User: The target is UPF0102 protein JJ950_11425 from Hyphomicrobiales.

Target sequence: MADRQKAYRTGLQAEEIAARFLRSLGLEEIDRRARMAGGEIDLVVEDAETLVFVEVKARARLSDGVEAVSARQQSRIRAGLRAWLAAHDEDGARMASQNVRCDVVVVAPGHDPLHIPNAFSAAEDGGF

Starting nanobody, numbered sequentially along the chain: QVQLVESGGGLVQSGDSLRLSCTASGRSVRLVAMGWYRQAPGKRRELVADIIGPNLAFYADSVKGRFTISRDNTKDTVYLQMNSLKPEDTAVYYCNAVAGRTGQDYWGKGTQVTVSS

In silico complex, binder last:
């Protein structure tokens, strides 16, 4: 019980740390721990030009969080994004005004968060 | 309400390229994602690639670096450029789209791609 509650609180703390860090970069939180069909999204943040879906990794060391996002994690994130956009695309305005991006934020005790923007492959914008 | 029509399939040789296209028609509904799945005989349908929103692509590991997905949002059309094709890419390729507001998936009837050795 205590270990499970501590792990739960640690996860909540990491997401809060990540959200505050992203806000310092001009990215405002608009959703957190969004439970969607097929997946859960840790954070959704935005500025005027970009909607950013954020995976938060809590690790003992920053170096433990730099490994590539696994295919399973990408599949889960992909499913959550599709569901989130469908549920939050009222009147269609959001998709017309913003690009979409996926980032990773690694949180480790005693360190500023590590921000990995565009942690997943994006489509080429015309395929030169 | 939304109909997806694929085109561009065919028979090619190993190492060749093909370009698939899929256009959505019907009731005007914003599509928040469009993409491609494939199903080979005796196998489960699997994701090949999709675009979420206007620009964010995901690829299956088996096609990364060889296939490129793109989307023309003004025409509700998604393309799949398939380079360096292998016999293992032989499958029926299905277009998929997700409607905004409802989250409903729509599927095309599929287009056959056959890669001979």
């Amino acid at each position: 019980m205590a270990d499970r509650q501590k792990a739960y609180r640690t996860g909540l703390q990491a997401e809060e740390i990540a959200a505050r860090f992203l806000r310092s970069l001009g990215l405002e939180e608009i959703d957190r721990r969004a439970r969607m069909a097929g997946g859960e999204i840790d954070l959704v943040v935005e500025d005027a030009e970009t909607l950013v879906f954020v995976e938060v990794k809590a690790r003992a060391r920053l170096s433990d969080g730099v490994e590539a996002v696994s295919a399973r994690q990408q599949s889960r994130i992909r499913a959550g994004l599709r569901a989130w956009l469908a549920a939050h695309d009222e009147d269609g305005a959001r998709m017309a005004s913003q690009n979409v991006r996926c980032d990773v934020v690694v949180v480790a005790p005693g360190h500023d968060p590590l921000h990995i923007p565009n942690a997943f492959s994006a489509a080429e914008d015309g395929g030169f | 309400q939304v109909q997806l029509v694929e085109s561009g399939g065919g028979l090619v040789q190993s190492g060749d390229s093909l370009r698939l296209s899929c256009t959505a028609s019907g009731r005007s509904v914003r599509l928040v994602a469009m993409g491609w799945y494939r199903q080979a005989p005796g196998k489960r349908r699997e994701l090949v690639a999709d675009i979420i929103g206007p620009n964010l692509a995901f690829y299956a590991d088996s096609v990364k670096g060889r296939f490129t997905i793109s989307r023309d949002n003004t025409k509700d059309t998604v393309y799949l450029q398939m380079n360096s094709l292998k016999p293992e890419d032989t499958a029926v390729y299905y277009c998929n789209a997700v409607a905004g507001r409802t989250g409903q998936d729509y599927w095309g009837k599929g287009t056959q791609v056959t890669v001979s050795s």

Model: All structures and binding effects here come from computational prediction rather than laboratory measurement.

User: What does G100R, in the nanobody's CDR3, do to binding?

Model: The predicted effect is strongly negative. Gly100 only grazes the target's Ala86 and Asp89, and with arginine no reliable complex emerges, perhaps for lack of room. The starting design remains the parent sequence, the best so far and the basis for the next comparison.

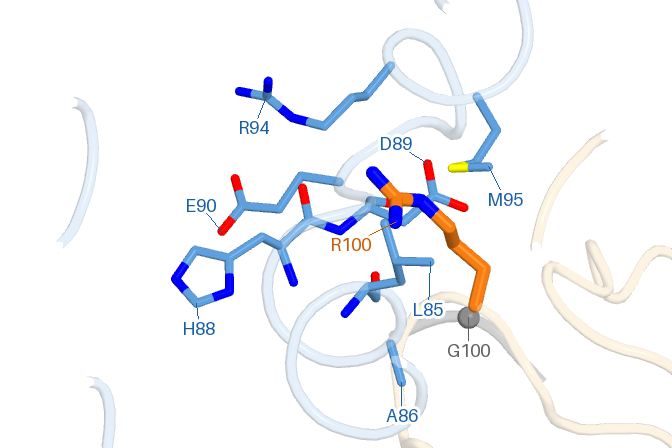
G100R overlaid on the parent's pose near Ala86 and Asp89, with the old side chain gray, the new one orange and target residues blue. The close-ups each come from a single predicted structure, whose polar contacts are dashed; a bond that most other predictions lack is treated as absent in the text.

User: Is R30H in CDR1 good or bad for binding?

Model: Good, as predicted. Arg30 forms a salt bridge with the target's Asp89 and touches Gly92 and Met95. His30 instead hydrogen-bonds to Asp89's side chain and backbone, and adds contact with Glu90 and Asp91. The compact ring seems to fit this acidic loop better. This becomes the parent sequence.

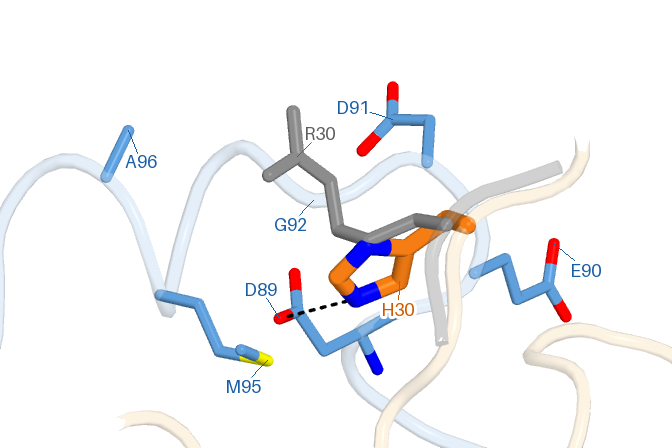
R30H beside target Asp89, Glu90, Asp91, Gly92 and Met95.

User: Is V32Y in CDR1, with Y59W in CDR2, a gain or a loss?

Model: A large predicted loss, so both are dropped. Val32 rests against the target's helical Leu85 and Ala86, while Tyr59 skims Gln74. The variant has no dependable placement. Tyrosine may crowd the helix, but neither replacement is tested alone.

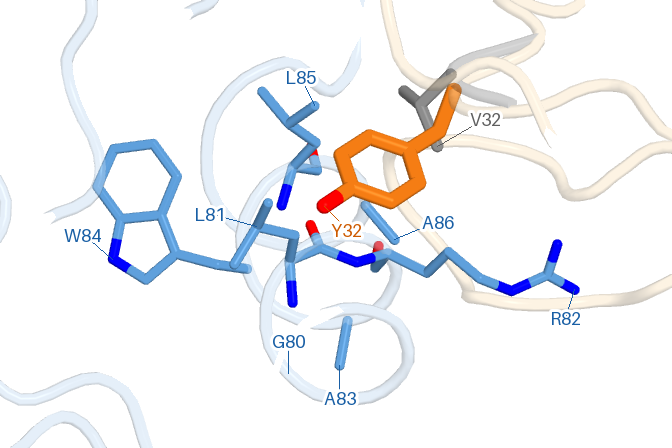
V32Y overlaid on the parent's pose near target Leu85 and Ala86.

User: Do P54N in CDR2 and V98L in CDR3 diminish binding?

Model: No, predicted binding is enhanced. Asn54 swaps proline's contact with the target's Met95 for a hydrogen bond to its backbone. Val98 hardly reaches the target's Arg82, whereas the longer Leu98 lies against Arg82 and Ala86. The nanobody's Ala33 and Asp50 also settle against Arg82. Either replacement could be responsible, and both join the parent sequence.

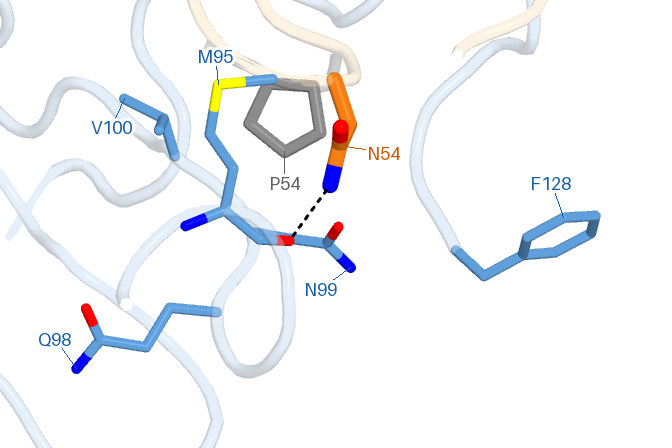
P54N near target Met95, Asn99 and Val100.

User: After N96S and D105E in CDR3, does binding go down?

Model: No, it stays about level in the prediction. Ser96 loses asparagine's hydrogen bond to the target's Arg82, while Glu105 preserves aspartate's salt bridge to it. That hydrogen bond looks dispensable. The parent sequence is unchanged.

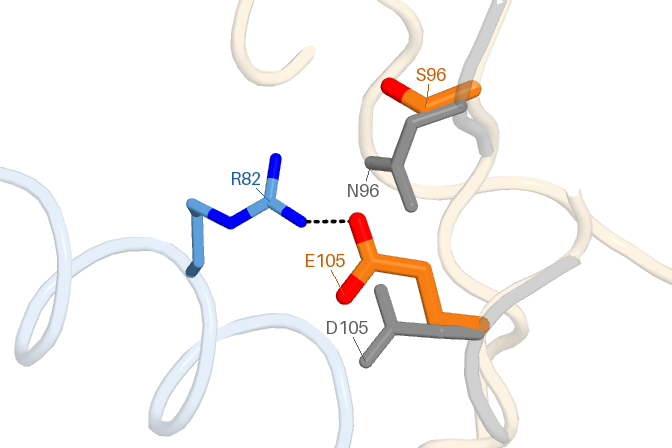
D105E and N96S around target Arg82.

User: What is the effect of G53Y in CDR2?

Model: Neutral, by prediction. Gly53 has little contact, whereas Tyr53 meets the target's Leu85, Arg94, Met95 and Val100 and hydrogen-bonds to Asp89. However, the nanobody's Val32, Ile52 and Asn54 lose their links to Ala86, Arg78 and Met95, respectively. These changes may cancel, and glycine stays.

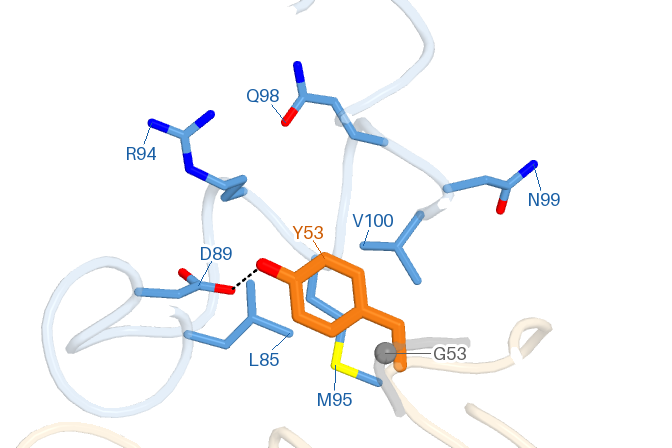
G53Y among target Leu85, Asp89, Arg94, Met95 and Val100.

User: Are L56I and A57I in CDR2 good or bad?

Model: Neither, computationally. Leu56 touches the target's Val100, while Ile56 also reaches Phe53, Leu81, Arg101 and Cys102. Position 57, previously without stable contact, gains a backbone hydrogen bond to Phe120. Possibly offsetting this, the nanobody's Asn55 releases Asn99 and Val100. Neither replacement is kept.

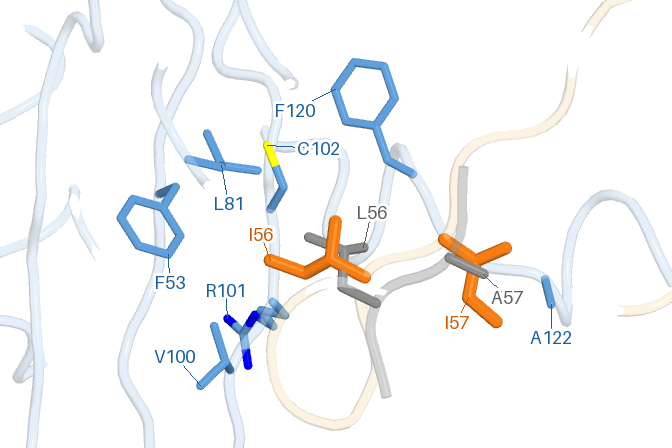
L56I and A57I near target Phe53, Leu81, Val100, Cys102 and Phe120.

User: Would you call N55S in CDR2 a gain or a loss?

Model: Seemingly a wash for predicted binding. Asn55 touches the target's Asn99 and hydrogen-bonds to Val100's backbone. The shorter serine merely brushes Val100, while the nanobody's Leu56 picks up Arg101. Asparagine appears nonessential, but the parent sequence stands.

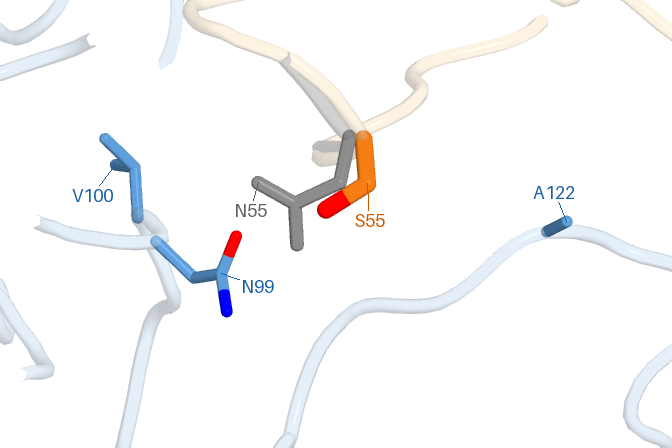
N55S near target Asn99, Val100 and Ala122.

User: Is binding diminished by D50N in CDR2?

Model: Yes, the prediction has it diminished. Asp50 forms salt bridges with the target's Arg78 and Arg82. Asparagine is similar in size and still hydrogen-bonds to both, so the missing negative charge is the likely cause. Aspartate stays.

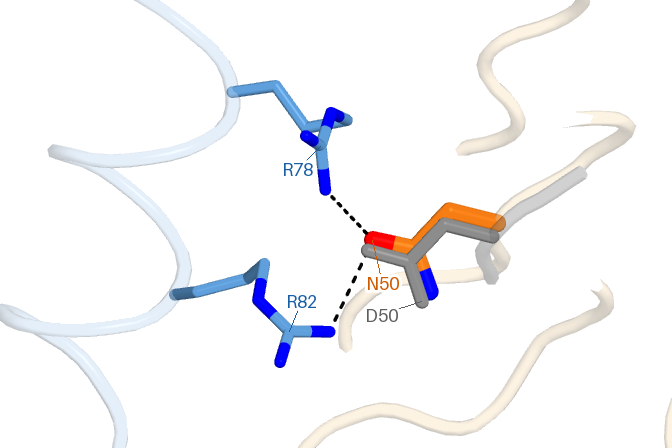
D50N facing target Arg78 and Arg82.

User: With L56I in CDR2, plus N96S and R101G in CDR3, does binding go down?

Model: No, predicted binding goes up instead. Ile56 again extends from the target's Val100 into the largely hydrophobic patch around Phe53, Leu81 and Cys102. Ser96 gives up the hydrogen bond to Arg82. Gly101 loses arginine's contact with Glu90 but keeps the backbone hydrogen bond to Ala86.

The nanobody's Asn55 and Ala57 gain backbone hydrogen bonds to Ala122 and Phe120, while Asn54 loses its bond to Met95. L56I and N96S each appeared in a neutral pair earlier, so no single replacement can take the credit. All three enter the parent sequence.

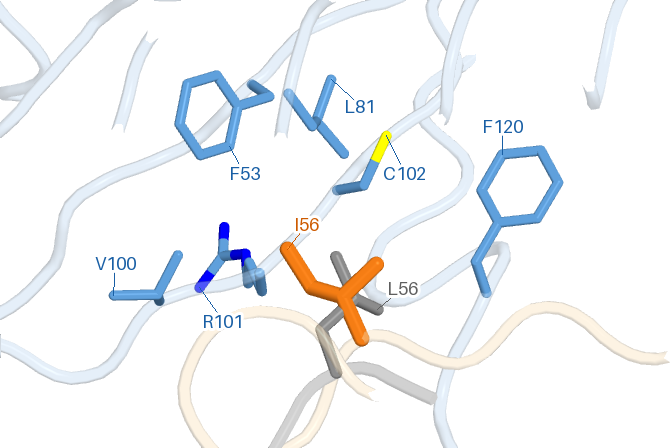
L56I among target Phe53, Leu81, Val100, Arg101 and Cys102.

User: How does I56P in CDR2 affect binding?

Model: Very negatively, in the prediction. Ile56 sits in the target's Phe53, Leu81 and Val100 patch, and proline yields no credible complex. Its rigid ring may both fill the patch poorly and distort the neighboring backbone pairing. Isoleucine stays.

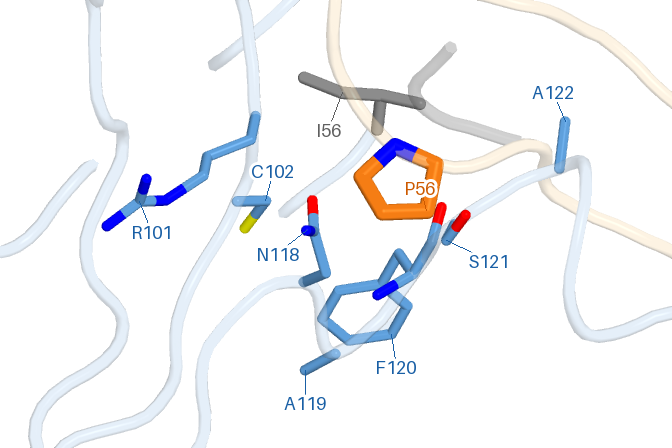
I56P overlaid on the parent's pose near target Arg101, Cys102 and Phe120.

User: Good or bad for binding: D50G in CDR2?

Model: Very bad, as modelled. Gly50 makes no lasting contact, forfeiting the salt bridges to the target's Arg78 and Arg82. Unlike asparagine, it cannot offer side-chain hydrogen bonds either, which may explain the larger drop. It is discarded.

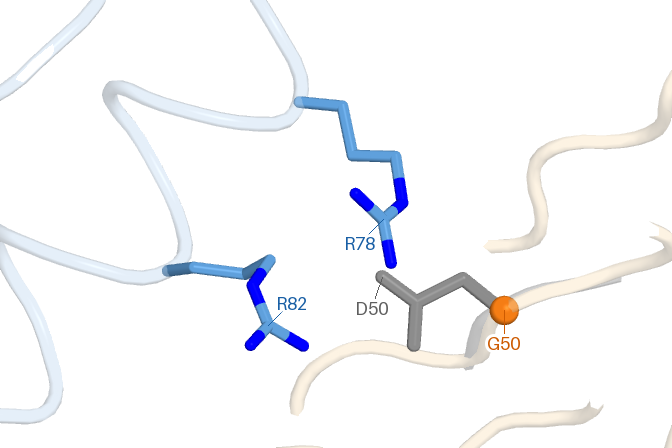
D50G beside target Arg78 and Arg82.

User: Is N55T in CDR2 a gain or a loss?

Model: Neither is predicted. Thr55 keeps asparagine's backbone hydrogen bond to the target's Ala122 and adds one to Val100's backbone, without evident benefit. As with serine, the position seems tolerant of small polar residues. The parent sequence keeps asparagine.

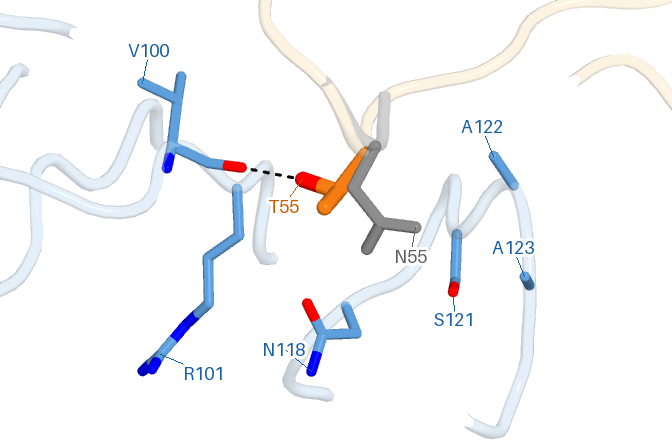
N55T near target Val100 and Ala122.

User: Does V32I in CDR1, with L98N and A99S in CDR3, diminish binding?

Model: Yes, predicted binding is sharply diminished. In the parent sequence, Val32 and Leu98 cover the target's Arg82, Leu85, Ala86 and Met95, with Ala99 just reaching Ala86. The variant cannot be placed with confidence. Polar residues may suit this surface poorly, though the replacements cannot be separated. None is kept.

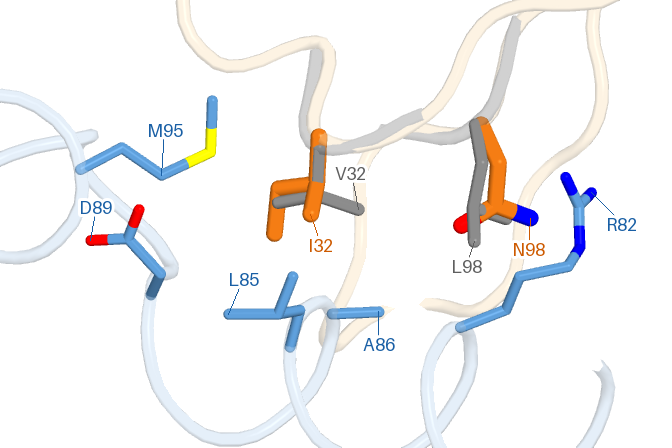
V32I and L98N overlaid on the parent's pose near target Arg82, Leu85 and Ala86.

User: After V32I in CDR1, with I56K and Y59H in CDR2, does binding go down?

Model: Yes, it is predicted to go far down. The pose shifts, and Ile32 trades the target's Met95 for Arg82. Lys56 hydrogen-bonds to Phe120's backbone but loses Phe53, Leu81 and Arg101, while His59 loses tyrosine's faint contact with Ala122. The backbone bonds from the nanobody's Asn55 and Ala57 to Ala122 and Phe120 disappear. A charge in the hydrophobic patch is a plausible but unproven cause. The parent sequence stands.

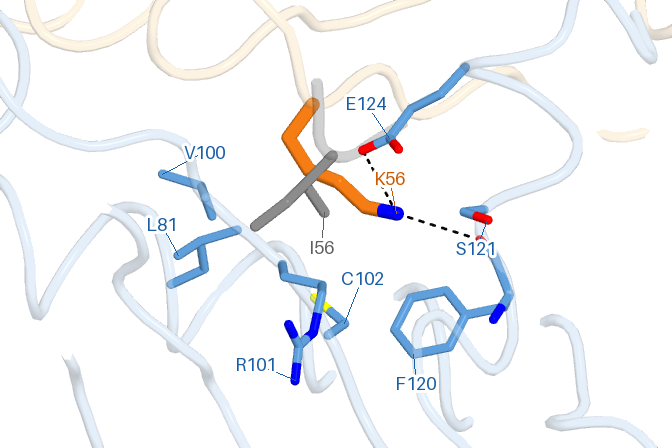
I56K near target Leu81, Val100, Cys102 and Phe120.

User: What is the effect of V32I in CDR1 with G53F in CDR2?

Model: The predicted effect is negative. Ile32 again exchanges the target's Met95 for Arg82. The new ring at position 53 reaches Leu85, Arg94, Met95 and Val100, far beyond glycine. Meanwhile the nanobody's Ile52 loses Arg78, Ile56 loses Phe53, and Asn55 moves from Ala122 to Asn99 and Val100. Added bulk may displace CDR2. Every design containing V32I fares worse, but it never appears alone. Neither replacement is kept.

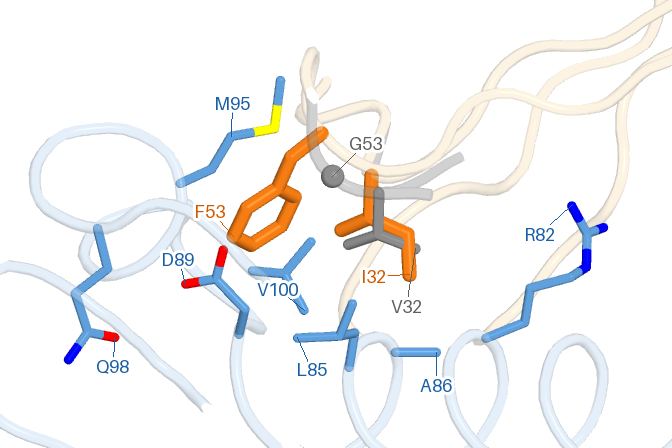
V32I and G53F near target Arg82, Leu85, Ala86, Met95 and Val100.

User: Which design is best overall?

Model: The one carrying R30H, P54N, L56I, N96S, V98L and R101G, which has a confidently modelled interface and is predicted to bind far better than the start.

Its sequence: QVQLVESGGGLVQSGDSLRLSCTASGRSVHLVAMGWYRQAPGKRRELVADIIGNNIAFYADSVKGRFTISRDNTKDTVYLQMNSLKPEDTAVYYCSALAGGTGQDYWGKGTQVTVSS

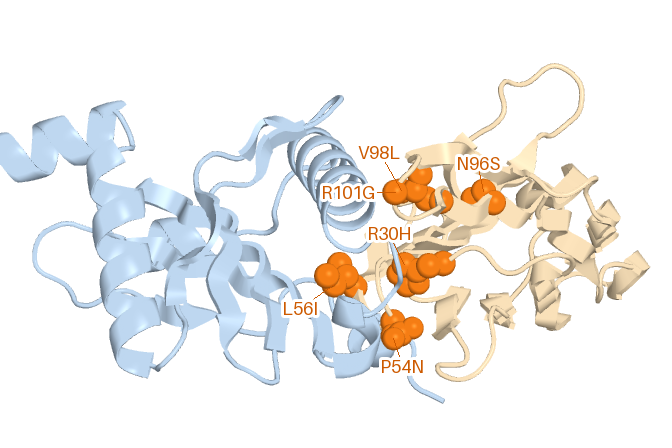
The final complex, with the target pale blue, the nanobody pale orange and side chains differing from the start as orange spheres.

User: What does this target want from a binder?

Model: The predictions favor negative charge facing its Arg78 and Arg82, above all from the nanobody's Asp50, supported by an acidic residue at 105 and Tyr37's hydrogen bond. They also favor histidine over arginine at 30, against the target's Asp89 loop.

Around these, the preferred design uses hydrophobic side chains: Val32 and Leu98 on the helix bearing Ala86, Ile52 and Phe58 against Arg78 and Leu81, and Ile56 in the patch by the target's Phe53 and Val100. Nanobody positions 55, 57 and 101 contribute backbone hydrogen bonds, and 55 accepts several small polar residues.

The predictions argue against removing the charge at 50, proline at 56 and arginine at 100. Less certainly, since these come only in combinations, they discourage larger residues at 32, lysine at 56 and asparagine at 98. Aromatic rings at 53 add contact without any predicted gain.